Nanobody swaps against an Aquimarina glyoxalase-like protein

A loop tyrosine stood out in the site that this 122-residue nanobody covered on its target, a glyoxalase-like domain-containing protein from Aquimarina. All structures and binding outcomes here were computed rather than measured.

Target sequence: MSKLFSHASCVLPVSNIDRSIEFYTNKLGFEVTFSWNTPIDYAIVKRENIEIHLTLKEGYEKDEFIHTNIYVFVNDIQLLHEEYTSKHVTFYRDLNDQEYGMTDFDIMDLDGHILTFGMIN

Starting nanobody: QVQLQESGGGLVQAGGSLRLSCAASGRTSSIAEMGWFRQAPGKEREFVAAVVTVNDLTYNADSVKGRFTISRDNAKNTVSLQMNSLKPEDTAVYYCAAGPYLKEGGGRNIYWGQGTQVTVSS

Here is the predicted structure of the unmutated complex.
């Protein structure tokens, strides 16, 4: 019996989509798998099975509430942390063990969206 | 292992201005946000303003929006709060804070300063 659900993706509003694409690809190791319009106003970036949609919203400001927008489960959190360190990624919250049984860290993108990457202790 | 040293508090007339400053020392490389809380007599401590260290995004509580401006000097690990158009209701002890998610009350990894009194006379 095939599953009813296939996968899920988050959709993040961004103020400068070209710069956001550059951040997700050059710093976080994603690749662009889709873009729309010229100039681009919608893009999809993907790394393995993790897919993020970027939608241009001129004047977007995230100024009310900082929270995790996506939790990415990682099979080797130490290896990922080493990769991002070597790429000079700045961690919003550095790698640490949490009471809820995960070892995780936070990356903030250019518009204040939080990606949390974590692995079970 | 982060120490916060506040300065700049004092007495000021309503309508006046003050500038608070906070210097961070110790293991400062992992501080997610720096910011300010305040506590008036008989009230709970409330969020005032914060700046995100990785990209200098700032945010303020609604009660001070347009009147208070937070800024950061990354080279000196300092944050400043410029307080304009002060009101008697702004009278409180102001605390510097450092850590993640300050507006949401932070997590367990919040470092606090000792507090500096701001008194606004009518």
């Amino acid at each position: 019996m095939s599953k009813l659900f296939s996968h899920a993706s988050c959709v993040l509003p961004v103020s400068n989509i070209d710069r956001s694409i550059e951040f997700y690809t050059n710093k976080l190791g994603f690749e662009v798998t889709f873009s729309w319009n010229t100039p681009i106003d919608y893009a999809i970036v993907k790394r393995e099975n993790i897919e993020i949609h970027l939608t241009l919203k001129e004047g977007y400001e995230k100024d009310e509430f900082i929270h995790t927008n996506i939790y990415v489960f990682v099979n080797d959190i130490q290896l990922l942390h080493e990769e991002y360190t070597s790429k000079h990624v700045t961690f919003y919250r550095d790698l640490n063990d949490q009471e809820y049984g995960m070892t995780d860290f936070d990356i903030m993108d250019l518009d204040g969206h939080i990606l949390t990457f974590g692995m079970i202790n | 292992q982060v120490q916060l040293q506040e300065s700049g508090g004092g007495l000021v007339q309503a309508g006046g201005s003050l500038r608070l400053s906070c210097a961070a020392s110790g293991r400062t490389s992992s501080i997610a946000e720096m910011g300010w809380f305040r506590q008036a007599p008989g009230k709970e401590r409330e969020f005032v303003a914060a700046v995100v260290t990785v990209n200098d995004l700032t945010y303020n509580a609604d009660s001070v929006k347009g009147r208070f401006t937070i800024s950061r000097d990354n080279a000196k690990n300092t944050v400043s709060l410029q307080m304009n158009s002060l009101k008697p209701e702004d009278t409180a002890v102001y605390y510097c804070a450092a850590g993640p998610y300050l507006k949401e009350g932070g997590g367990r990894n919040i470092y606090w300063g000792q507090g500096t009194q701001v008194t606004v006379s009518s």

Numbering is sequential along each chain and follows no antibody scheme. At the start, the binder's Ala32, Glu33, Val52 and Tyr101 surrounded that tyrosine, target Tyr92. Binder Tyr59, Lys103 and Glu104 lay along a second target loop, from Glu64 to Ile66.

Trial 1 put methionine in place of Glu104 in CDR3, and the variant was predicted to perform better against the target than the starting design. Glutamate had rested on target Phe65, while methionine reached His67 as well, perhaps because a flexible nonpolar chain suited those rings. This became the running best.

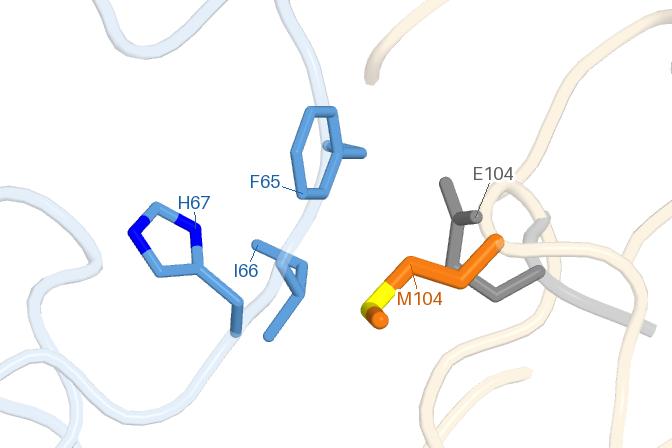
Methionine in place of binder Glu104 near target Phe65, Ile66 and His67, with the old side chain gray, the new one orange and target residues blue. Only one of the repeated predictions is pictured each time, with dashes for its possible hydrogen bonds; only those that persist from model to model count as bonds in the text.

Trial 2 checked histidine in place of Ala32 and serine in place of Tyr101, and in silico the pair looked like a large downgrade. Both original residues had touched target Tyr92, and the binder's tyrosine had also hydrogen-bonded to target Asp106. The variant could not be placed reliably, and either added bulk or the missing ring could have been responsible.

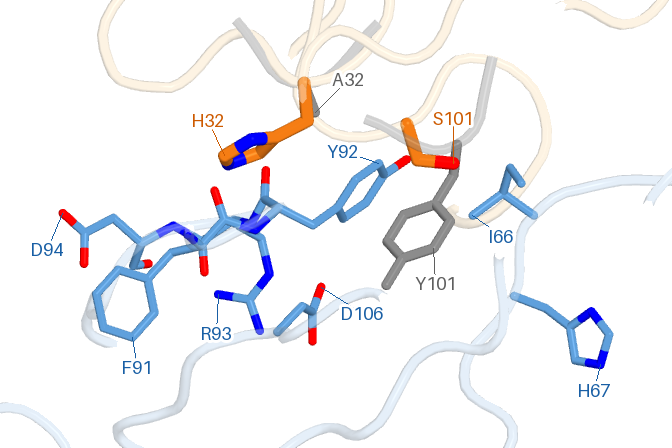
Histidine in place of binder Ala32 and serine in place of Tyr101, laid onto the earlier pose near target Ile66, Tyr92 and Asp106.

Trial 3, with aspartate in place of Glu33 in CDR1, was dropped for far worse predicted binding. Glutamate had lain against target Tyr92 and hydrogen-bonded to it, whereas aspartate gave no dependable complex. The charge was unchanged, so the side chain was probably just too short.

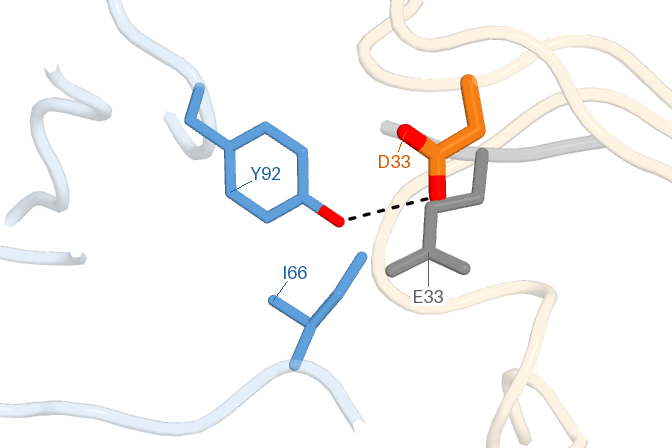
Aspartate in place of binder Glu33, near target Ile66 and Tyr92.

In trial 4, asparagine in place of Pro100 in CDR3 was predicted to enhance affinity and was kept. Proline had only grazed target Tyr92. Asparagine settled against it and hydrogen-bonded to its backbone, plausibly benefiting from a donor that proline lacks. Binder Asn55 also gained contacts with target Asp109 and Leu110.

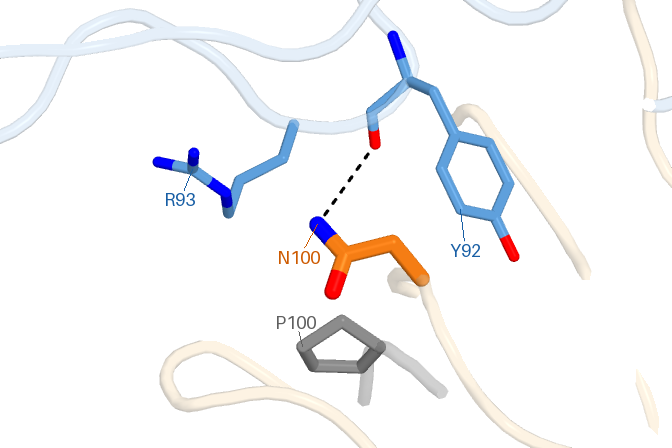
Asparagine in place of binder Pro100, near target Tyr92 and Arg93.

Trial 5 combined isoleucine in place of Val54 in CDR2 with glutamine in place of Arg108 in CDR3, and in the model it performed better than the running best. The larger isoleucine retained target Thr90 and added Tyr92. Glutamine gave up a salt bridge to target Glu99 and found no lasting partner. Both swaps were carried forward, though their separate effects were unknown.

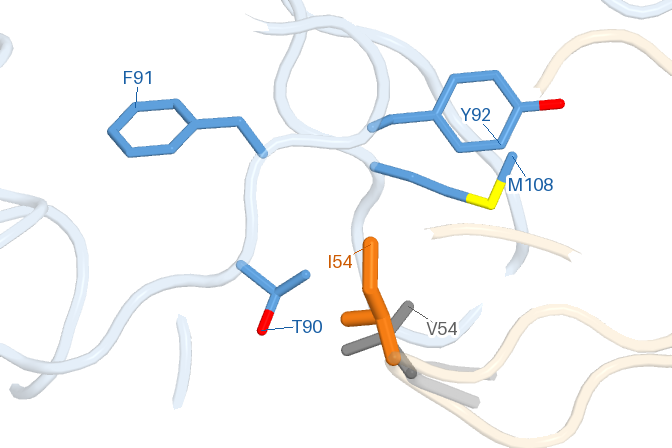
Isoleucine in place of binder Val54, near target Thr90, Tyr92 and Met108.

Trial 6 checked arginine in place of Leu57, glutamate in place of Tyr59 and histidine in place of Asn100, and computationally the set looked like a severe downgrade. The old residues had touched target Asp111, Ile66 and Tyr92, respectively. No trustworthy pose emerged. A charge beside nonpolar Ile66 may have been costly, but no swap could be singled out.

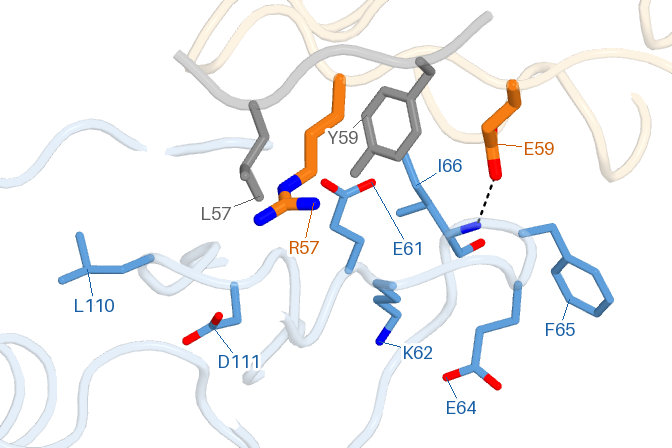
Arginine in place of binder Leu57 and glutamate in place of Tyr59, near target Lys62, Ile66 and Asp111.

Trial 7, with glutamate in place of Met104, was a keeper, predicted to bind better. Methionine had leaned on target Phe65 and Ile66, which glutamate merely brushed, while binder Tyr101 gained target Arg93. These contacts did not clearly explain why undoing trial 1 helped, but the intervening swaps may have changed what this position preferred.

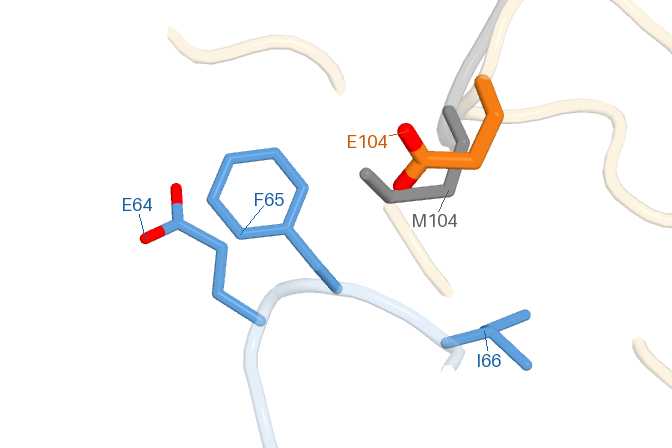
Glutamate in place of binder Met104, near target Glu64, Phe65 and Ile66.

In trial 8, aspartate in place of Ser29, serine in place of Thr53 and arginine in place of Leu57 were together predicted to reduce affinity. The first two positions had little contact before or after. Arginine left target Asp111 and hydrogen-bonded to the backbone of target Lys62 and Asp63. Binder Val52, however, lost target Tyr92 and Met108, which may have outweighed those bonds. None of the swaps was kept.

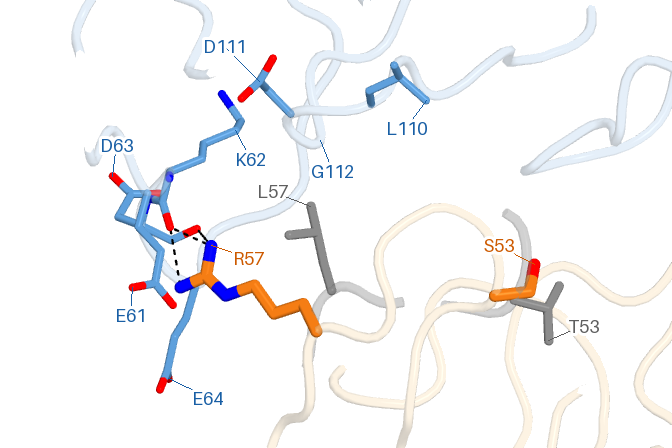
Arginine in place of binder Leu57 and serine in place of Thr53, near target Lys62, Asp63 and Asp111.

Trial 9 put phenylalanine in place of Tyr59 in CDR2, and the variant was predicted to perform worse than the running best. Without its hydroxyl, the ring held target Ile66 but lost Lys62, and binder Leu57 came away from target Lys62 and Asp111. The hydroxyl may have helped seat this stretch of CDR2, and tyrosine stayed.

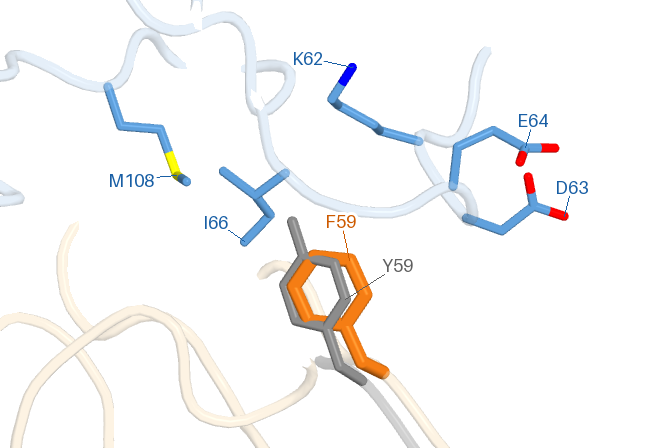
Phenylalanine in place of binder Tyr59, near target Lys62 and Ile66.

Trial 10 checked asparagine in place of Ala32 in CDR1, which in silico looked like a steep downgrade. Alanine's methyl group had sat against target Tyr92, and the variant had no reliable placement. There was probably too little room for a larger, polar group.

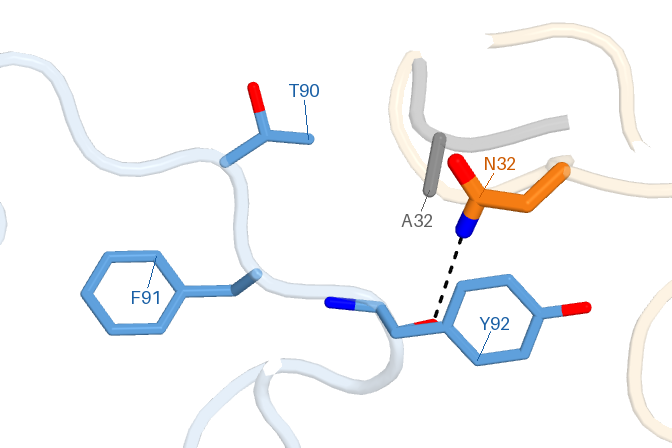
Asparagine in place of binder Ala32, near target Thr90, Phe91 and Tyr92.

Trial 11, with histidine alone in place of Ala32, was dropped because its modelled binding was far worse. Alanine's contact with target Tyr92 again gave way to an uncertain complex, consistent with crowding. This swap was thus damaging even without the serine that accompanied it in trial 2.

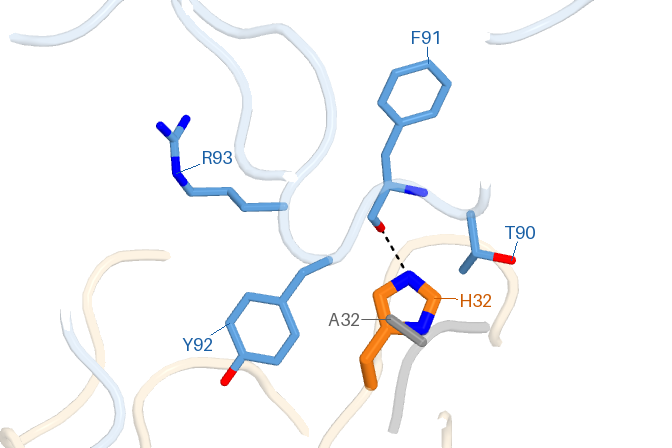
Histidine in place of binder Ala32, near target Thr90, Tyr92 and Arg93.

In trial 12, leucine in place of Glu104 was predicted to reduce affinity, and glutamate stayed. Glutamate had skimmed target Phe65 and Ile66, whereas leucine skimmed only Ile66, and binder Thr58 lost a backbone hydrogen bond to target Lys62. The more hydrophobic side chain brought no extra packing.

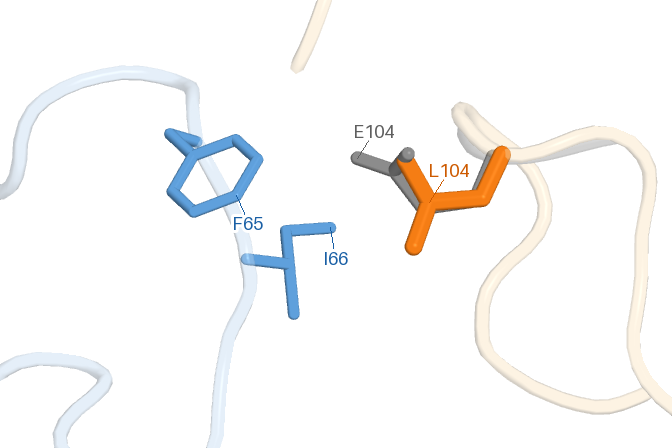
Leucine in place of binder Glu104, near target Phe65 and Ile66.

Trial 13 combined arginine in place of Leu57, phenylalanine in place of Tyr59 and arginine in place of Gly106, and was predicted to outperform the running best. Binder Arg57 traded contact with target Asp111 for a salt bridge to Glu61 and hydrogen bonds to the backbone of Lys62 and Asp63, a plausible match for this acidic loop. Phenylalanine kept target Ile66 and exchanged Lys62 for Glu64. In CDR3, Arg106 lightly touched target Ile66 and His67, where glycine had made no stable contact.

All three were carried forward. Both CDR2 swaps had appeared in losing variants, so they may have depended on each other or on the new CDR3 arginine.

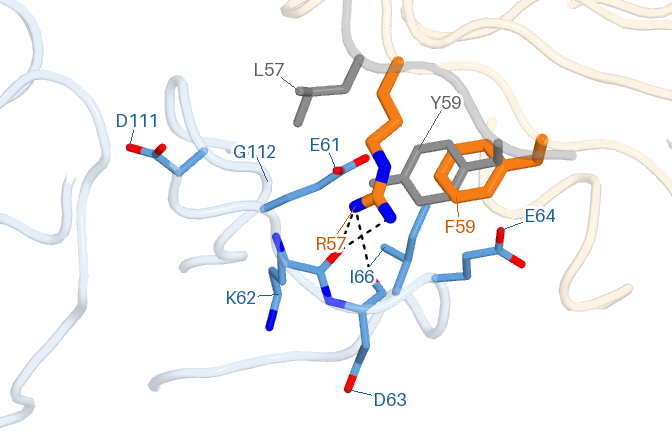
Arginine in place of binder Leu57 and phenylalanine in place of Tyr59, near target Glu61, Lys62, Asp63, Glu64 and Ile66.

Trial 14 checked leucine in place of Phe59, and in the model it looked like a downgrade. Leucine retained target Glu64 but lost Ile66, while binder Ile54 lost target Thr90 and Tyr92. An aromatic ring seemed better able to span this part of the loop, and phenylalanine stayed.

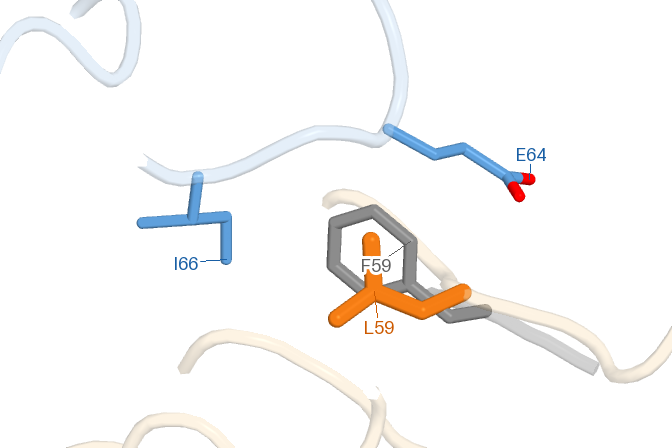
Leucine in place of binder Phe59, near target Glu64 and Ile66.

Trial 15, with arginine in place of Tyr101 in CDR3, was discarded for much weaker predicted binding. Arginine preserved the contacts with target Tyr92 and formed a salt bridge to Asp106, tyrosine's hydrogen-bond partner. However, it lost target Ile66 and brought a positive charge close to target Arg93. Repulsion and lost packing likely cost more than the salt bridge returned.

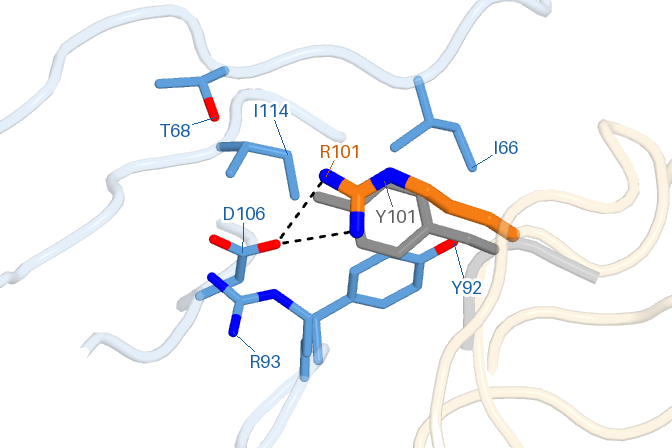
Arginine in place of binder Tyr101, near target Ile66, Tyr92, Arg93 and Asp106.

In trial 16, phenylalanine in place of Asn55 in CDR2 was predicted to reduce affinity sharply. Asparagine had hovered at the edge of the target turn from Met108 to Gly112, whereas the ring pressed on Met108 and Leu110. Meanwhile binder Ile54 lost target Tyr92, binder Arg57 lost its salt bridge, and binder Lys103 lost its hydrogen bond to target Glu64. The added bulk may have pushed the binder out of position.

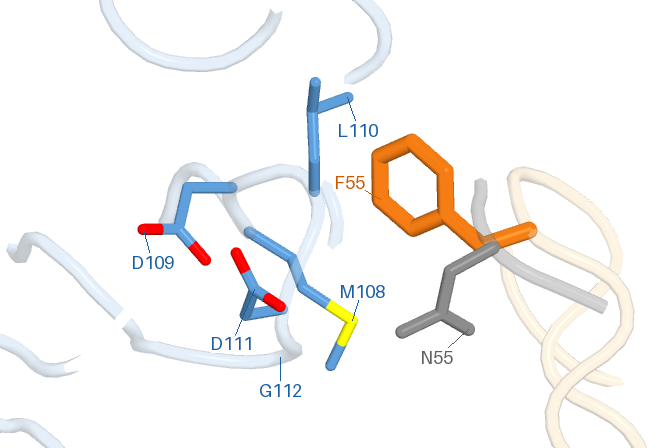
Phenylalanine in place of binder Asn55, near target Met108, Asp109 and Leu110.

The best design overall came from trial 13. It had a confidently modelled interface and was predicted to bind far better than the start, from which it differed by Ile54, Arg57, Phe59, Asn100, Arg106 and Gln108.

Final nanobody: QVQLQESGGGLVQAGGSLRLSCAASGRTSSIAEMGWFRQAPGKEREFVAAVVTINDRTFNADSVKGRFTISRDNAKNTVSLQMNSLKPEDTAVYYCAAGNYLKEGRGQNIYWGQGTQVTVSS

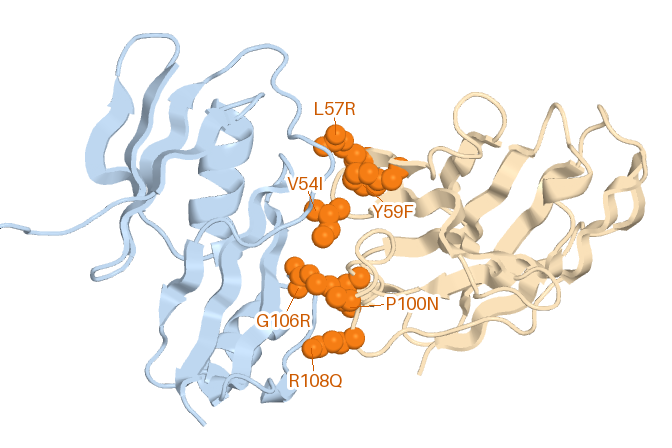
The whole final complex, with the target pale blue, the binder pale orange and side chains that differ from the start as orange spheres.

The predictions favored a binder that fitted closely around target Tyr92, with a small alanine at 32, glutamate's full reach at 33, asparagine at 100, and a tyrosine at 101 that also met target Ile66 and Asp106. Nonpolar binder Val52 and Ile54 covered the patch around target Met108. Along the target loop from Glu61 to Ile66, the favored design offered arginine at 57 and an aromatic ring at 59, although Arg57 and Phe59 came out ahead only together and alongside binder Arg106. The preference at binder position 104 depended on context and ended with glutamate.

The predictions argued against enlarging binder position 32, shortening 33, putting a bulky ring at 55, removing the ring at 59, or placing a positive charge at 101 beside target Arg93. New local contacts tended not to pay when established ones were lost around them.